A glutamate on a surface helix is the landmark of this site on alkyl hydroperoxide reductase E. Nearby lie an aspartate on another helix, glycine-containing loops and an arginine on a strand. The binder is a nanobody, numbered sequentially along its chain rather than by an antibody scheme.

Target sequence: MAVQPGDPAPDFTLQDTHGTPVHLADVLADGPVLVVFYPFAFSGICTGELCELRDNIEEFETAGVRLLAVSTDPVFTLKAWQQQEGFGFDLLSDFWPHGDVARAYGVLDEQNGHALRGTFLIDADGVVRWAVVNPRGQRRDLEAYRAALAEI

Starting nanobody: EVQLVESGGGLVQPGGSLRLSCAASGFNTYYRWMSWVRQAPGKGLEWVAVITGSGALIDYVDSVKGRFTISRDNAKKSLYLQMNSLRAEDTAVYYCARVRRARKGWDESNIRVRGQGTLVTVSS

Predicted starting complex, target first:
């Protein structure tokens, strides 16, 4: 069962594309976080989704919300993708232990080993305020993220 | 250790200009919201300006709009305040600060880290 609104957000520390640890509780100390799980770097749907986030990053910044995008790809894969597409937000690697964070949020596809398209808005107190999970084949659109932002 | 070090303060006549700098160390500045705050003699802290991590949002207290410009260079871990058309009432110790990502108005509780300050004196 995926994490629900009202639940405490599972904490984590994951590496960004530079190998730097990003600790959720430390990020939350400064304000709310939108955690965006996705299946695979370089796939067409994931590229479209994250490019849309990139192109609209101002809405999240002006709302005071930090974006953390999470997949089971290794750090070097995410680094190459971030450089290619110019993403202005963190890509975090849930590669090892494999999918542990996606599993904690209830969005790991255990049969296929990738994250589903889970989206979680977490307030500064670590409480989930909004949660939507789309299957791998169902792209999220900008209105879903705007609905999440309305909850803060 | 997290540090913010301000520089560039000094004595200047009304109408003059100064550029303040802030060197940040001990933390990743790229995603942090940063501010300038100031304290005039005998007064409390006043928020002056804020800039988001990417610079997508910039805002100022009304009394400095059009005269002061906040900017940042994330590669150099530096924050700047260009102060033009200085007035006697701008006299204060100016502090660089790392702040919460607050959607609403100035609040001193939003300050997470600040430096020791640099004195700006505007006097004839």
């Amino acid at each position: 069962m995926a994490v629900q609104p009202g639940d405490p957000a599972p904490d984590f520390t994951l590496q960004d594309t530079h190998g730097t640890p990003v600790h959720l509780a430390d990020v939350l100390a400064d304000g709310p976080v939108l955690v965006v799980f996705y299946p695979f770097a370089f796939s067409g749907i994931c590229t479209g989704e994250l490019c849309e986030l990139r192109d609209n990053i101002e809405e999240f910044e002006t709302a005071g919300v930090r974006l953390l995008a999470v997949s089971t790809d290794p750090v070097f894969t995410l680094k190459a993708w971030q450089q290619q597409e110019g993403f202005g937000f963190d890509l975090l690697s849930d590669f090892w232990p494999h999918g542990d964070v996606a599993r904690a949020y209830g969005v790991l596809d255990e049969q296929n080993g990738h994250a589903l398209r889970g989206t979680f808005l977490i307030d500064a107190d670590g409480v989930v305020r909004w949660a939507v999970v789309n299957p791998r084949g169902q792209r999220r659109d900008l209105e879903a993220y705007r609905a999440a932002l309305a909850e803060i | 250790e997290v540090q913010l070090v301000e520089s560039g303060g000094g004595l200047v006549q009304p109408g003059g200009s100064l550029r303040l700098s802030c060197a940040a160390s001990g933390f990743n500045t790229y995603y942090r919201w940063m501010s300038w705050v100031r304290q005039a003699p005998g007064k409390g802290l006043e928020w002056v300006a804020v800039i988001t991590g990417s610079g997508a949002l910039i805002d100022y207290v009304d009394s400095v709009k059009g005269r002061f410009t906040i900017s940042r260079d994330n590669a150099k871990k530096s924050l700047y305040l260009q102060m033009n058309s200085l007035r006697a009432e701008d006299t204060a110790v100016y502090y660089c600060a790392r702040v919460r990502r607050a959607r609403k108005g100035w609040d001193e509780s939003n300050i997470r880290v600040r430096g020791q300050g640099t004195l700006v004196t505007v006097s004839s």

All structures and effects described here come from computation, not from experiment.

At the start, the nanobody's CDR2 loop faces that glutamate, target Glu61. CDR3 lies against the target segment around Asp30, and CDR1 reaches from there to target Phe89 and Asp90. Each candidate is compared with the reference, the best design so far.

## Candidate 1: position 54

The mutation is leucine in place of Ser54, a CDR2 residue that hydrogen-bonds to target Glu61 through both backbone and side chain. Predicted affinity rises, and this becomes the reference. Leu54 keeps the backbone bond and rests against target Ile57 and Glu61, while binder Ala56 gains a backbone bond to Glu61. These gains apparently outweigh the lost hydroxyl.

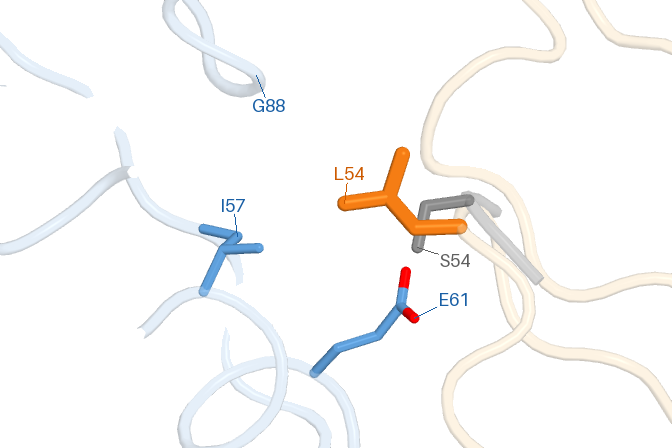
Leucine (orange) in place of Ser54 (gray), with target Ile57, Glu61 and Gly88 in blue. Here and below, any dashes link polar atoms that lie close in one sampled model; some don't hold up in repeat predictions, and the text doesn't count them.

## Candidate 2: positions 55, 100 and 112

This candidate has glutamate in place of Gly55, asparagine in place of Arg100 and lysine in place of Arg112. The glycine backbone bonds to target Glu61; in CDR3, Arg100 lies against target Asp30 and Arg112 forms a salt bridge with it. Predicted affinity falls sharply, and the complex cannot be modelled reliably. A new carboxylate near Glu61 may be repelled, but no mutation is isolated.

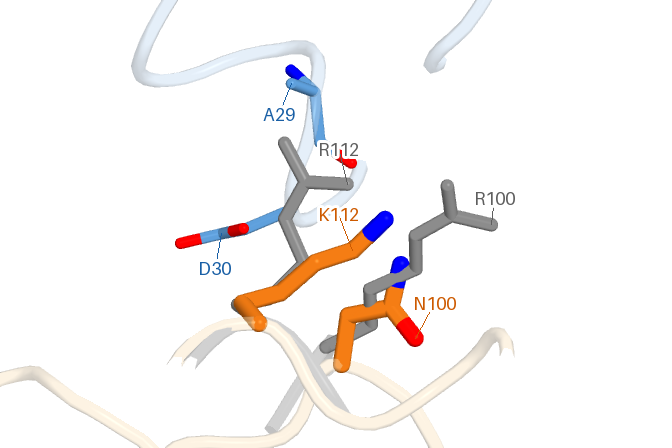
Asparagine in place of Arg100 and lysine in place of Arg112, overlaid on the reference pose near target Ala29 and Asp30.

## Candidate 3: positions 52, 57 and 101

Here valine stands in place of Thr52, proline in place of Leu57 and tyrosine in place of Arg101. Thr52 hydrogen-bonds to target Glu61, Leu57 grazes target Thr62, and Arg101 bonds to the target backbone at Asp30, Gly31, Pro32 and Gly64. The set is predicted to impair binding severely, and no trustworthy placement emerges. Lost hydrogen bonds or a loop distorted by proline could each be responsible.

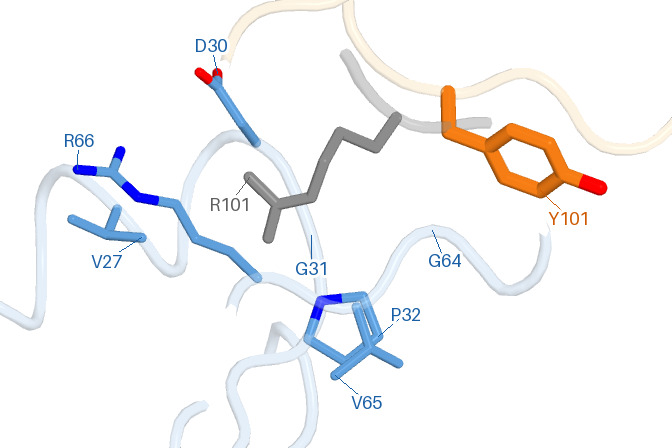
Tyrosine in place of Arg101, overlaid on the reference pose near target Asp30, Gly31, Pro32 and Gly64.

## Candidate 4: position 100

Tyrosine goes in place of Arg100, which leans on target Asp30. Predicted affinity is lower. The ring touches target Asp30, Gly31 and Ala124, and the salt bridges rearrange: binder Arg32 gains one to target Asp26, and binder Arg98 takes over from Arg112 at target Asp30. These contacts do not readily explain the decline.

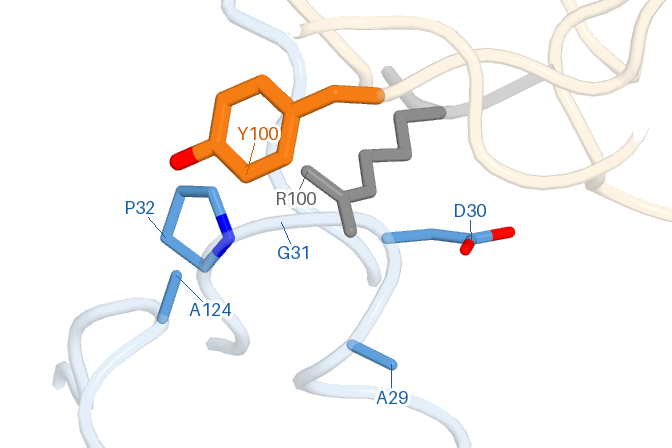
Tyrosine in place of Arg100, with target Asp30, Gly31 and Ala124.

## Candidate 5: positions 28, 56 and 98

The mutations are aspartate in place of Asn28, serine in place of Ala56 and tryptophan in place of Arg98. Only Ala56 has steady contacts, touching target Glu58 and Glu61 and bonding to the latter through its backbone. The combination is predicted to improve binding, and all three mutations enter the reference.

Ser56 adds a side-chain hydrogen bond to target Glu61, Trp98 both covers and hydrogen-bonds to target Asp30, and Asp28 finds no lasting partner. Either new bond to a carboxylate may help, though the credit cannot be divided.

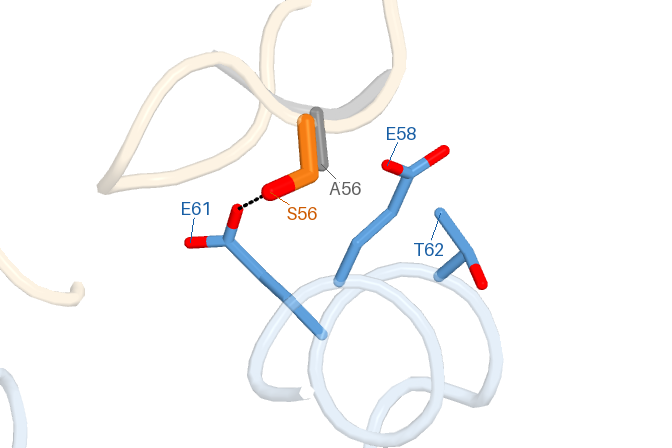
Serine in place of Ala56, with target Glu58, Glu61 and Thr62.

## Candidate 6: position 31

Phenylalanine in place of Tyr31 removes the hydroxyl from a CDR1 ring lying on target Arg66, Gly88, Phe89 and Asp90. The mutation is predicted to be harmless, with no clear gain, so the reference keeps tyrosine. Phenylalanine touches the same residues, which suggests that the ring does the work.

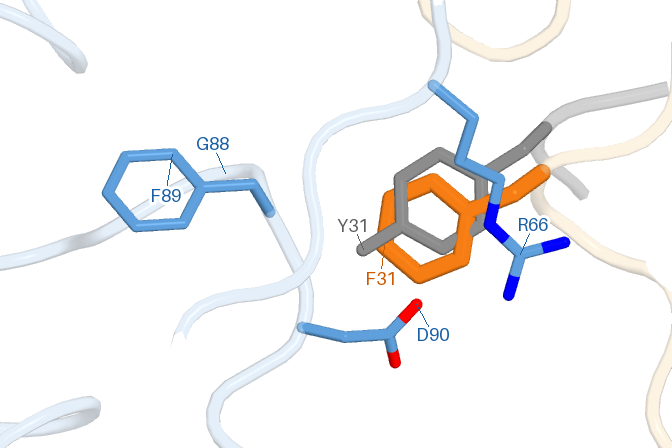
Phenylalanine in place of Tyr31, with target Arg66, Gly88, Phe89 and Asp90.

## Candidate 7: lysine at position 53

Lysine is put in place of Gly53, whose backbone hydrogen-bonds to target Glu61. Predicted affinity is much lower. Yet that bond survives, and the lysine adds one to the backbone of target Gly88, so the contacts leave the loss unexplained. Perhaps this CDR2 turn needs the small size or backbone freedom of glycine.

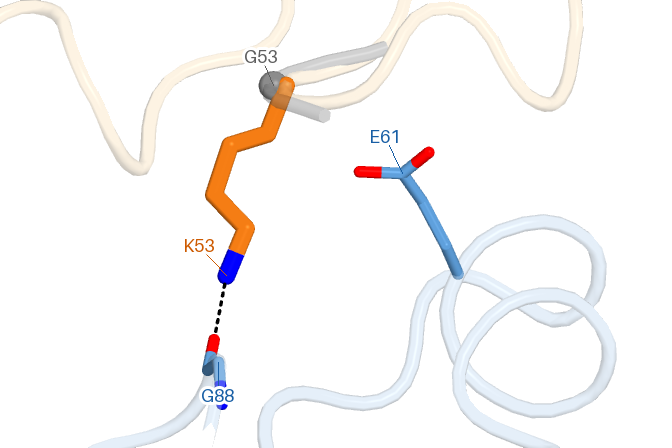
Lysine in place of Gly53, with target Glu61 and Gly88.

## Candidate 8: threonine at position 53

Threonine in place of Gly53 brings a shorter, neutral side chain to the same backbone contact with target Glu61. This is predicted to destabilize the complex, though less than lysine does. The bond persists and nothing is gained. Since a neutral residue also costs something, shape or backbone strain is a likelier explanation than charge alone.

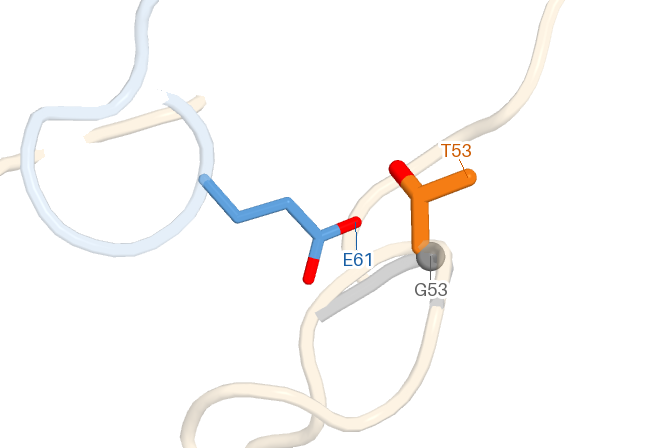
Threonine in place of Gly53, with target Glu61.

## Candidate 9: position 33

This candidate carries lysine in place of Trp33, a CDR1 residue resting on target Gly64. Predicted affinity falls steeply. The lysine makes no stable contact, the nanobody shifts, and binder Arg100 loses a hydrogen bond to the backbone of target Ala29. Glycine leaves the target backbone exposed, and a broad ring probably covers it better than a flexible, charged chain can.

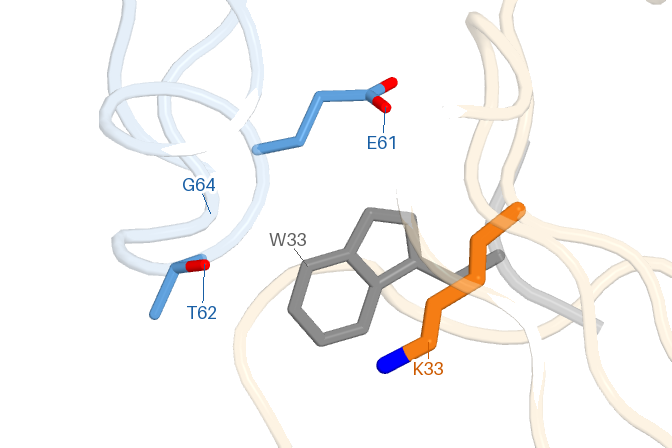
Lysine in place of Trp33, with target Glu61, Thr62 and Gly64.

## Candidate 10: positions 53, 55 and 98

Aspartate in place of Gly53 comes with serine in place of Gly55 and arginine in place of Trp98. Gly53 bonds to target Glu61, Gly55 only brushes it, and Trp98 bonds to target Asp30. Together they are predicted to be very harmful.

Asp53 forms a salt bridge with target Arg66 but sits near the like charge of Glu61. Arg98 pairs with target Asp30, Ser55 has no steady partner, and binder Ser56 loses its packing. Repulsion and a disturbed CDR2 turn plausibly outweigh the new salt bridges.

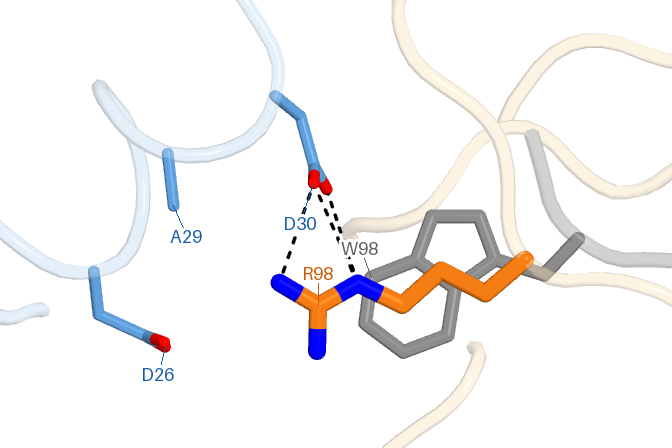
Arginine in place of Trp98, with target Asp26, Ala29 and Asp30.

## Candidate 11: serine at position 103

Serine goes in place of Arg103, a CDR3 residue that touches target Thr62 and Ala63 and bonds to the Thr62 backbone. Predicted affinity is essentially unchanged, and the reference stands. Serine keeps none of those contacts, so they seem to contribute little.

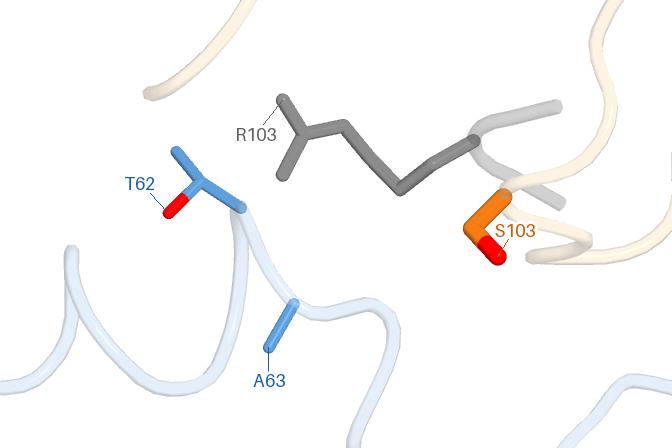
Serine in place of Arg103, with target Thr62 and Ala63.

## Candidate 12: tyrosine at position 103

Tyrosine in place of Arg103 sets a ring where the arginine meets target Thr62 and Ala63. This too is predicted to be harmless, and it is not carried forward. The ring does not settle on the target. With such different side chains faring alike, the position is probably peripheral.

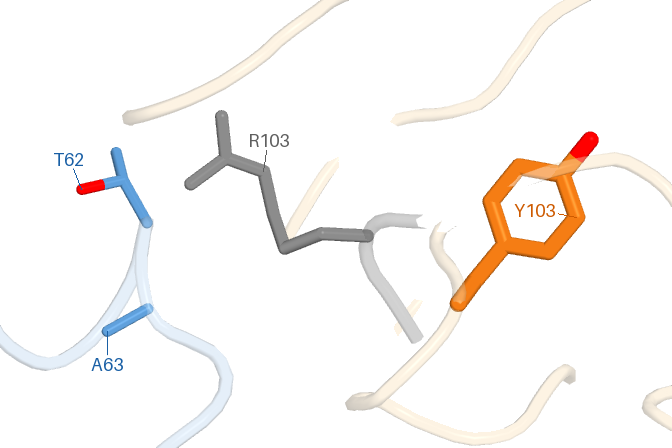
Tyrosine in place of Arg103, with target Thr62 and Ala63.

## Candidate 13: positions 32, 54 and 56

The mutations are tyrosine in place of Arg32, phenylalanine in place of Leu54 and glutamate in place of Ser56. Arg32 forms a salt bridge with target Asp30, while Leu54 and Ser56 touch target Ile57 and Glu58 respectively and both bond to Glu61. Predicted affinity is far lower, and the binding geometry is uncertain. Possible causes are the lost positive charge, the added bulk and an acid aimed at an acidic helix.

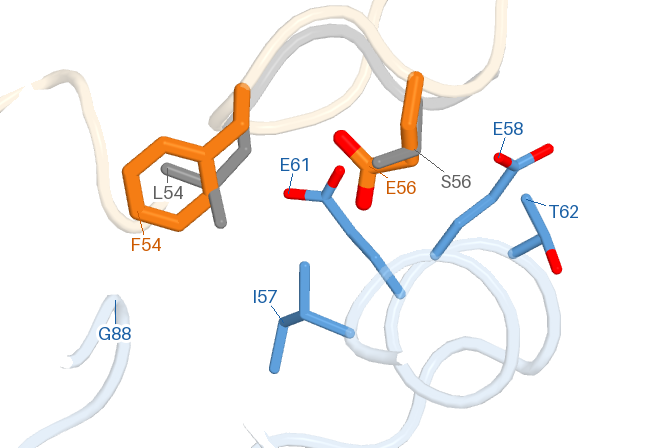
Glutamate in place of Ser56 and phenylalanine in place of Leu54, overlaid on the reference pose near target Ile57, Glu58 and Glu61.

## Candidate 14: position 54

Alanine in place of Leu54 trims the side chain lying against target Ile57 and Glu61. The mutation is predicted to stabilize the complex and joins the reference. Alanine still touches Ile57 and keeps the backbone bond to Glu61.

In CDR1, Asp28 now contacts target Val22 and forms a salt bridge with target Arg66, Tyr30 meets target His18, and Tyr31 leaves Arg66. A small nonpolar side chain may preserve the useful packing while letting the neighbouring loop settle closer.

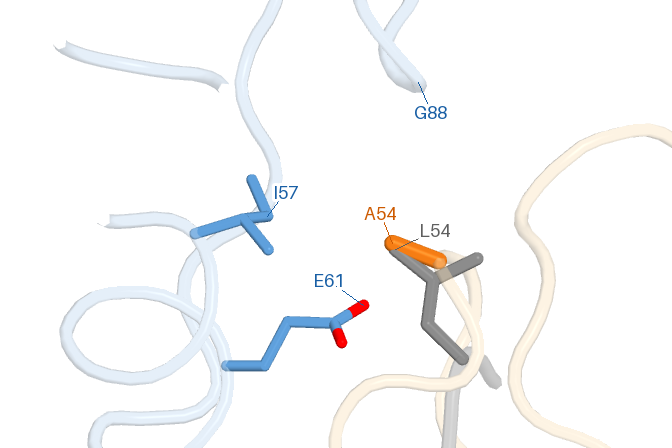
Alanine in place of Leu54, with target Ile57, Glu61 and Gly88.

## Candidate 15: positions 32, 52 and 101

This candidate has glutamine in place of Arg32, valine in place of Thr52 and lysine in place of Arg101. Arg32 pairs with target Asp30, Thr52 bonds to target Glu61, and the Arg101 side chain bonds to the target backbone at Val27, Gly31, Pro32 and Gly64. Predicted affinity falls a long way, leaving no dependable model of the complex.

Each mutation could contribute. Glutamine lacks the charge, valine lacks the hydroxyl, and lysine cannot spread hydrogen bonds as widely as arginine does.

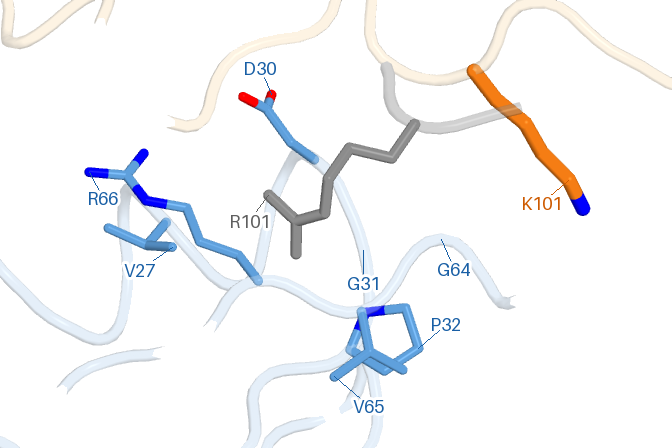
Lysine in place of Arg101, overlaid on the reference pose near target Val27, Gly31, Pro32 and Gly64.

## Candidate 16: position 32

Tyrosine in place of Arg32 now appears alone. The arginine pairs with target Asp30 but also lies near the like charge of target Arg66. The mutation is predicted to impair binding greatly. Tyrosine finds no steady partner, and binder Asp28 and Tyr30 lose their contacts, although binder Arg101 gains a salt bridge to target Asp30. Arg32 therefore seems to help hold CDR1 against the target.

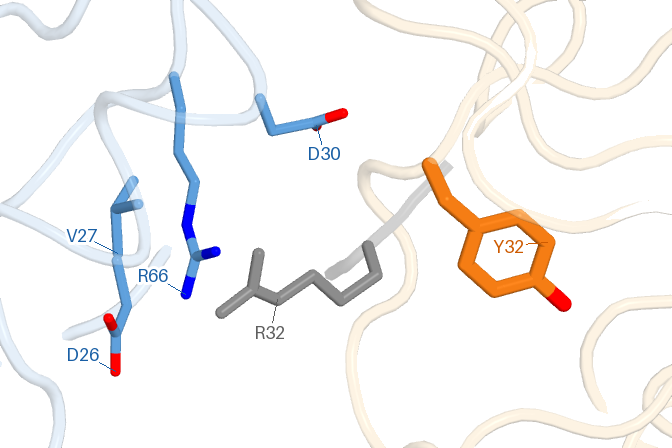
Tyrosine in place of Arg32, with target Asp26, Val27, Asp30 and Arg66.

## Candidate 17: positions 31, 52 and 103

Arginine in place of Tyr31 is combined with asparagine in place of Thr52 and glycine in place of Arg103. Tyr31 lies across target Gly88, Phe89 and Asp90, Thr52 bonds to target Glu61, and Arg103 now hardly reaches target Thr62. The set is predicted to destabilize the complex strongly, and the nanobody cannot be placed with confidence. Because position 103 tolerates other residues, the mutations at 31 and 52 are the likelier causes.

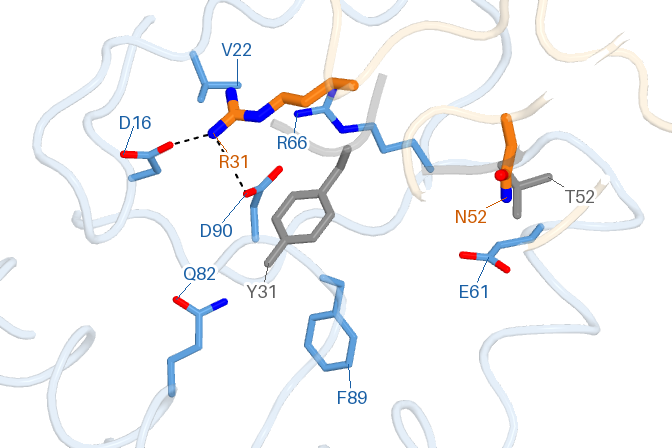
Arginine in place of Tyr31 and asparagine in place of Thr52, overlaid on the reference pose near target Glu61, Arg66, Phe89 and Asp90.

## Candidate 18: positions 30, 56 and 100

Here aspartate stands in place of Tyr30, arginine in place of Ser56 and lysine in place of Arg100. Tyr30 touches target His18, Ser56 bonds to target Glu61, and Arg100 contacts target Asp30 and bonds to the Ala29 backbone. Predicted affinity is lower.

The new aspartate scarcely meets His18. Arg56 lies along target Ile57 and Glu58 without bonding to Glu61, and Lys100 keeps only the contact with target Asp30. The lost hydrogen bonds and packing probably add up.

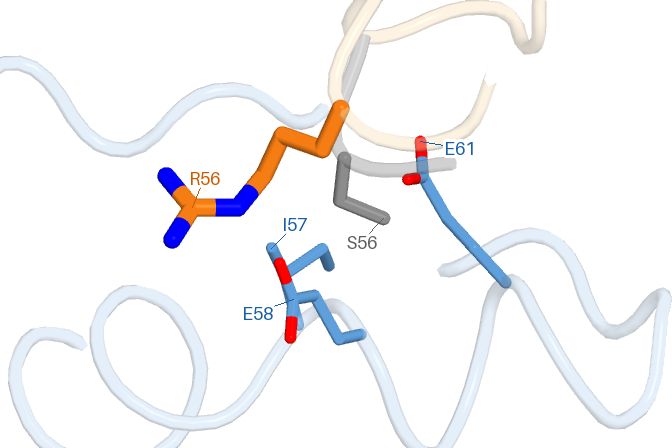
Arginine in place of Ser56, with target Ile57, Glu58 and Glu61.

## What the predictions favor

The best design is candidate 14, whose interface is modelled with confidence and whose predicted affinity is far higher than that of the starting nanobody. It has aspartate in place of Asn28, alanine in place of Ser54, serine in place of Ala56 and tryptophan in place of Arg98.

Its sequence: EVQLVESGGGLVQPGGSLRLSCAASGFDTYYRWMSWVRQAPGKGLEWVAVITGAGSLIDYVDSVKGRFTISRDNAKKSLYLQMNSLRAEDTAVYYCAWVRRARKGWDESNIRVRGQGTLVTVSS

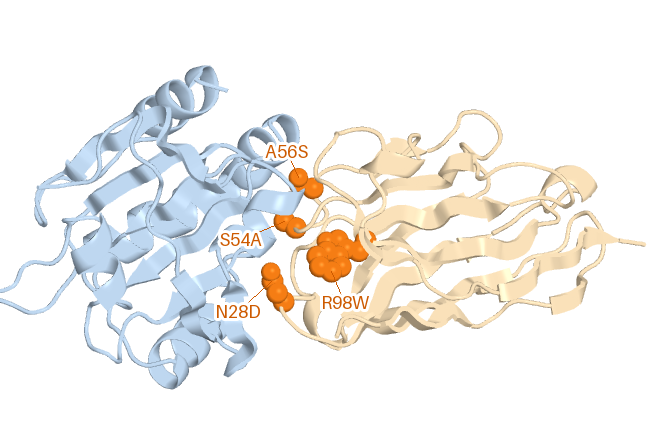
The whole final complex, with the target in pale blue, the binder in pale orange and the side chains that differ from the start as orange spheres.

Around target Glu61, the predictions favor a compact CDR2 that offers hydrogen bonds from its backbone and from the hydroxyls of Thr52 and Ser56. They prefer glycine at binder position 53, and alanine over leucine or serine at 54.

Around target Asp30, they favor a salt bridge from binder Arg32, accompanied by Trp98, Arg100 and Arg112. Binder Arg101 supplies hydrogen bonds to the neighbouring target backbone, and Trp33 covers target Gly64. Either tyrosine or phenylalanine serves at binder position 31, while 103 is permissive. The case for Asp28, Thr52, Ser56, Trp98, Arg101 and Arg112 is less certain, since it rests on modelled contacts and combined mutations.

The predictions argue against adding a side chain at binder position 53, giving up Arg32 or Trp33, or placing tyrosine at 100. More tentatively, they also disfavor acidic residues in the CDR2 turn that faces target Glu58 and Glu61.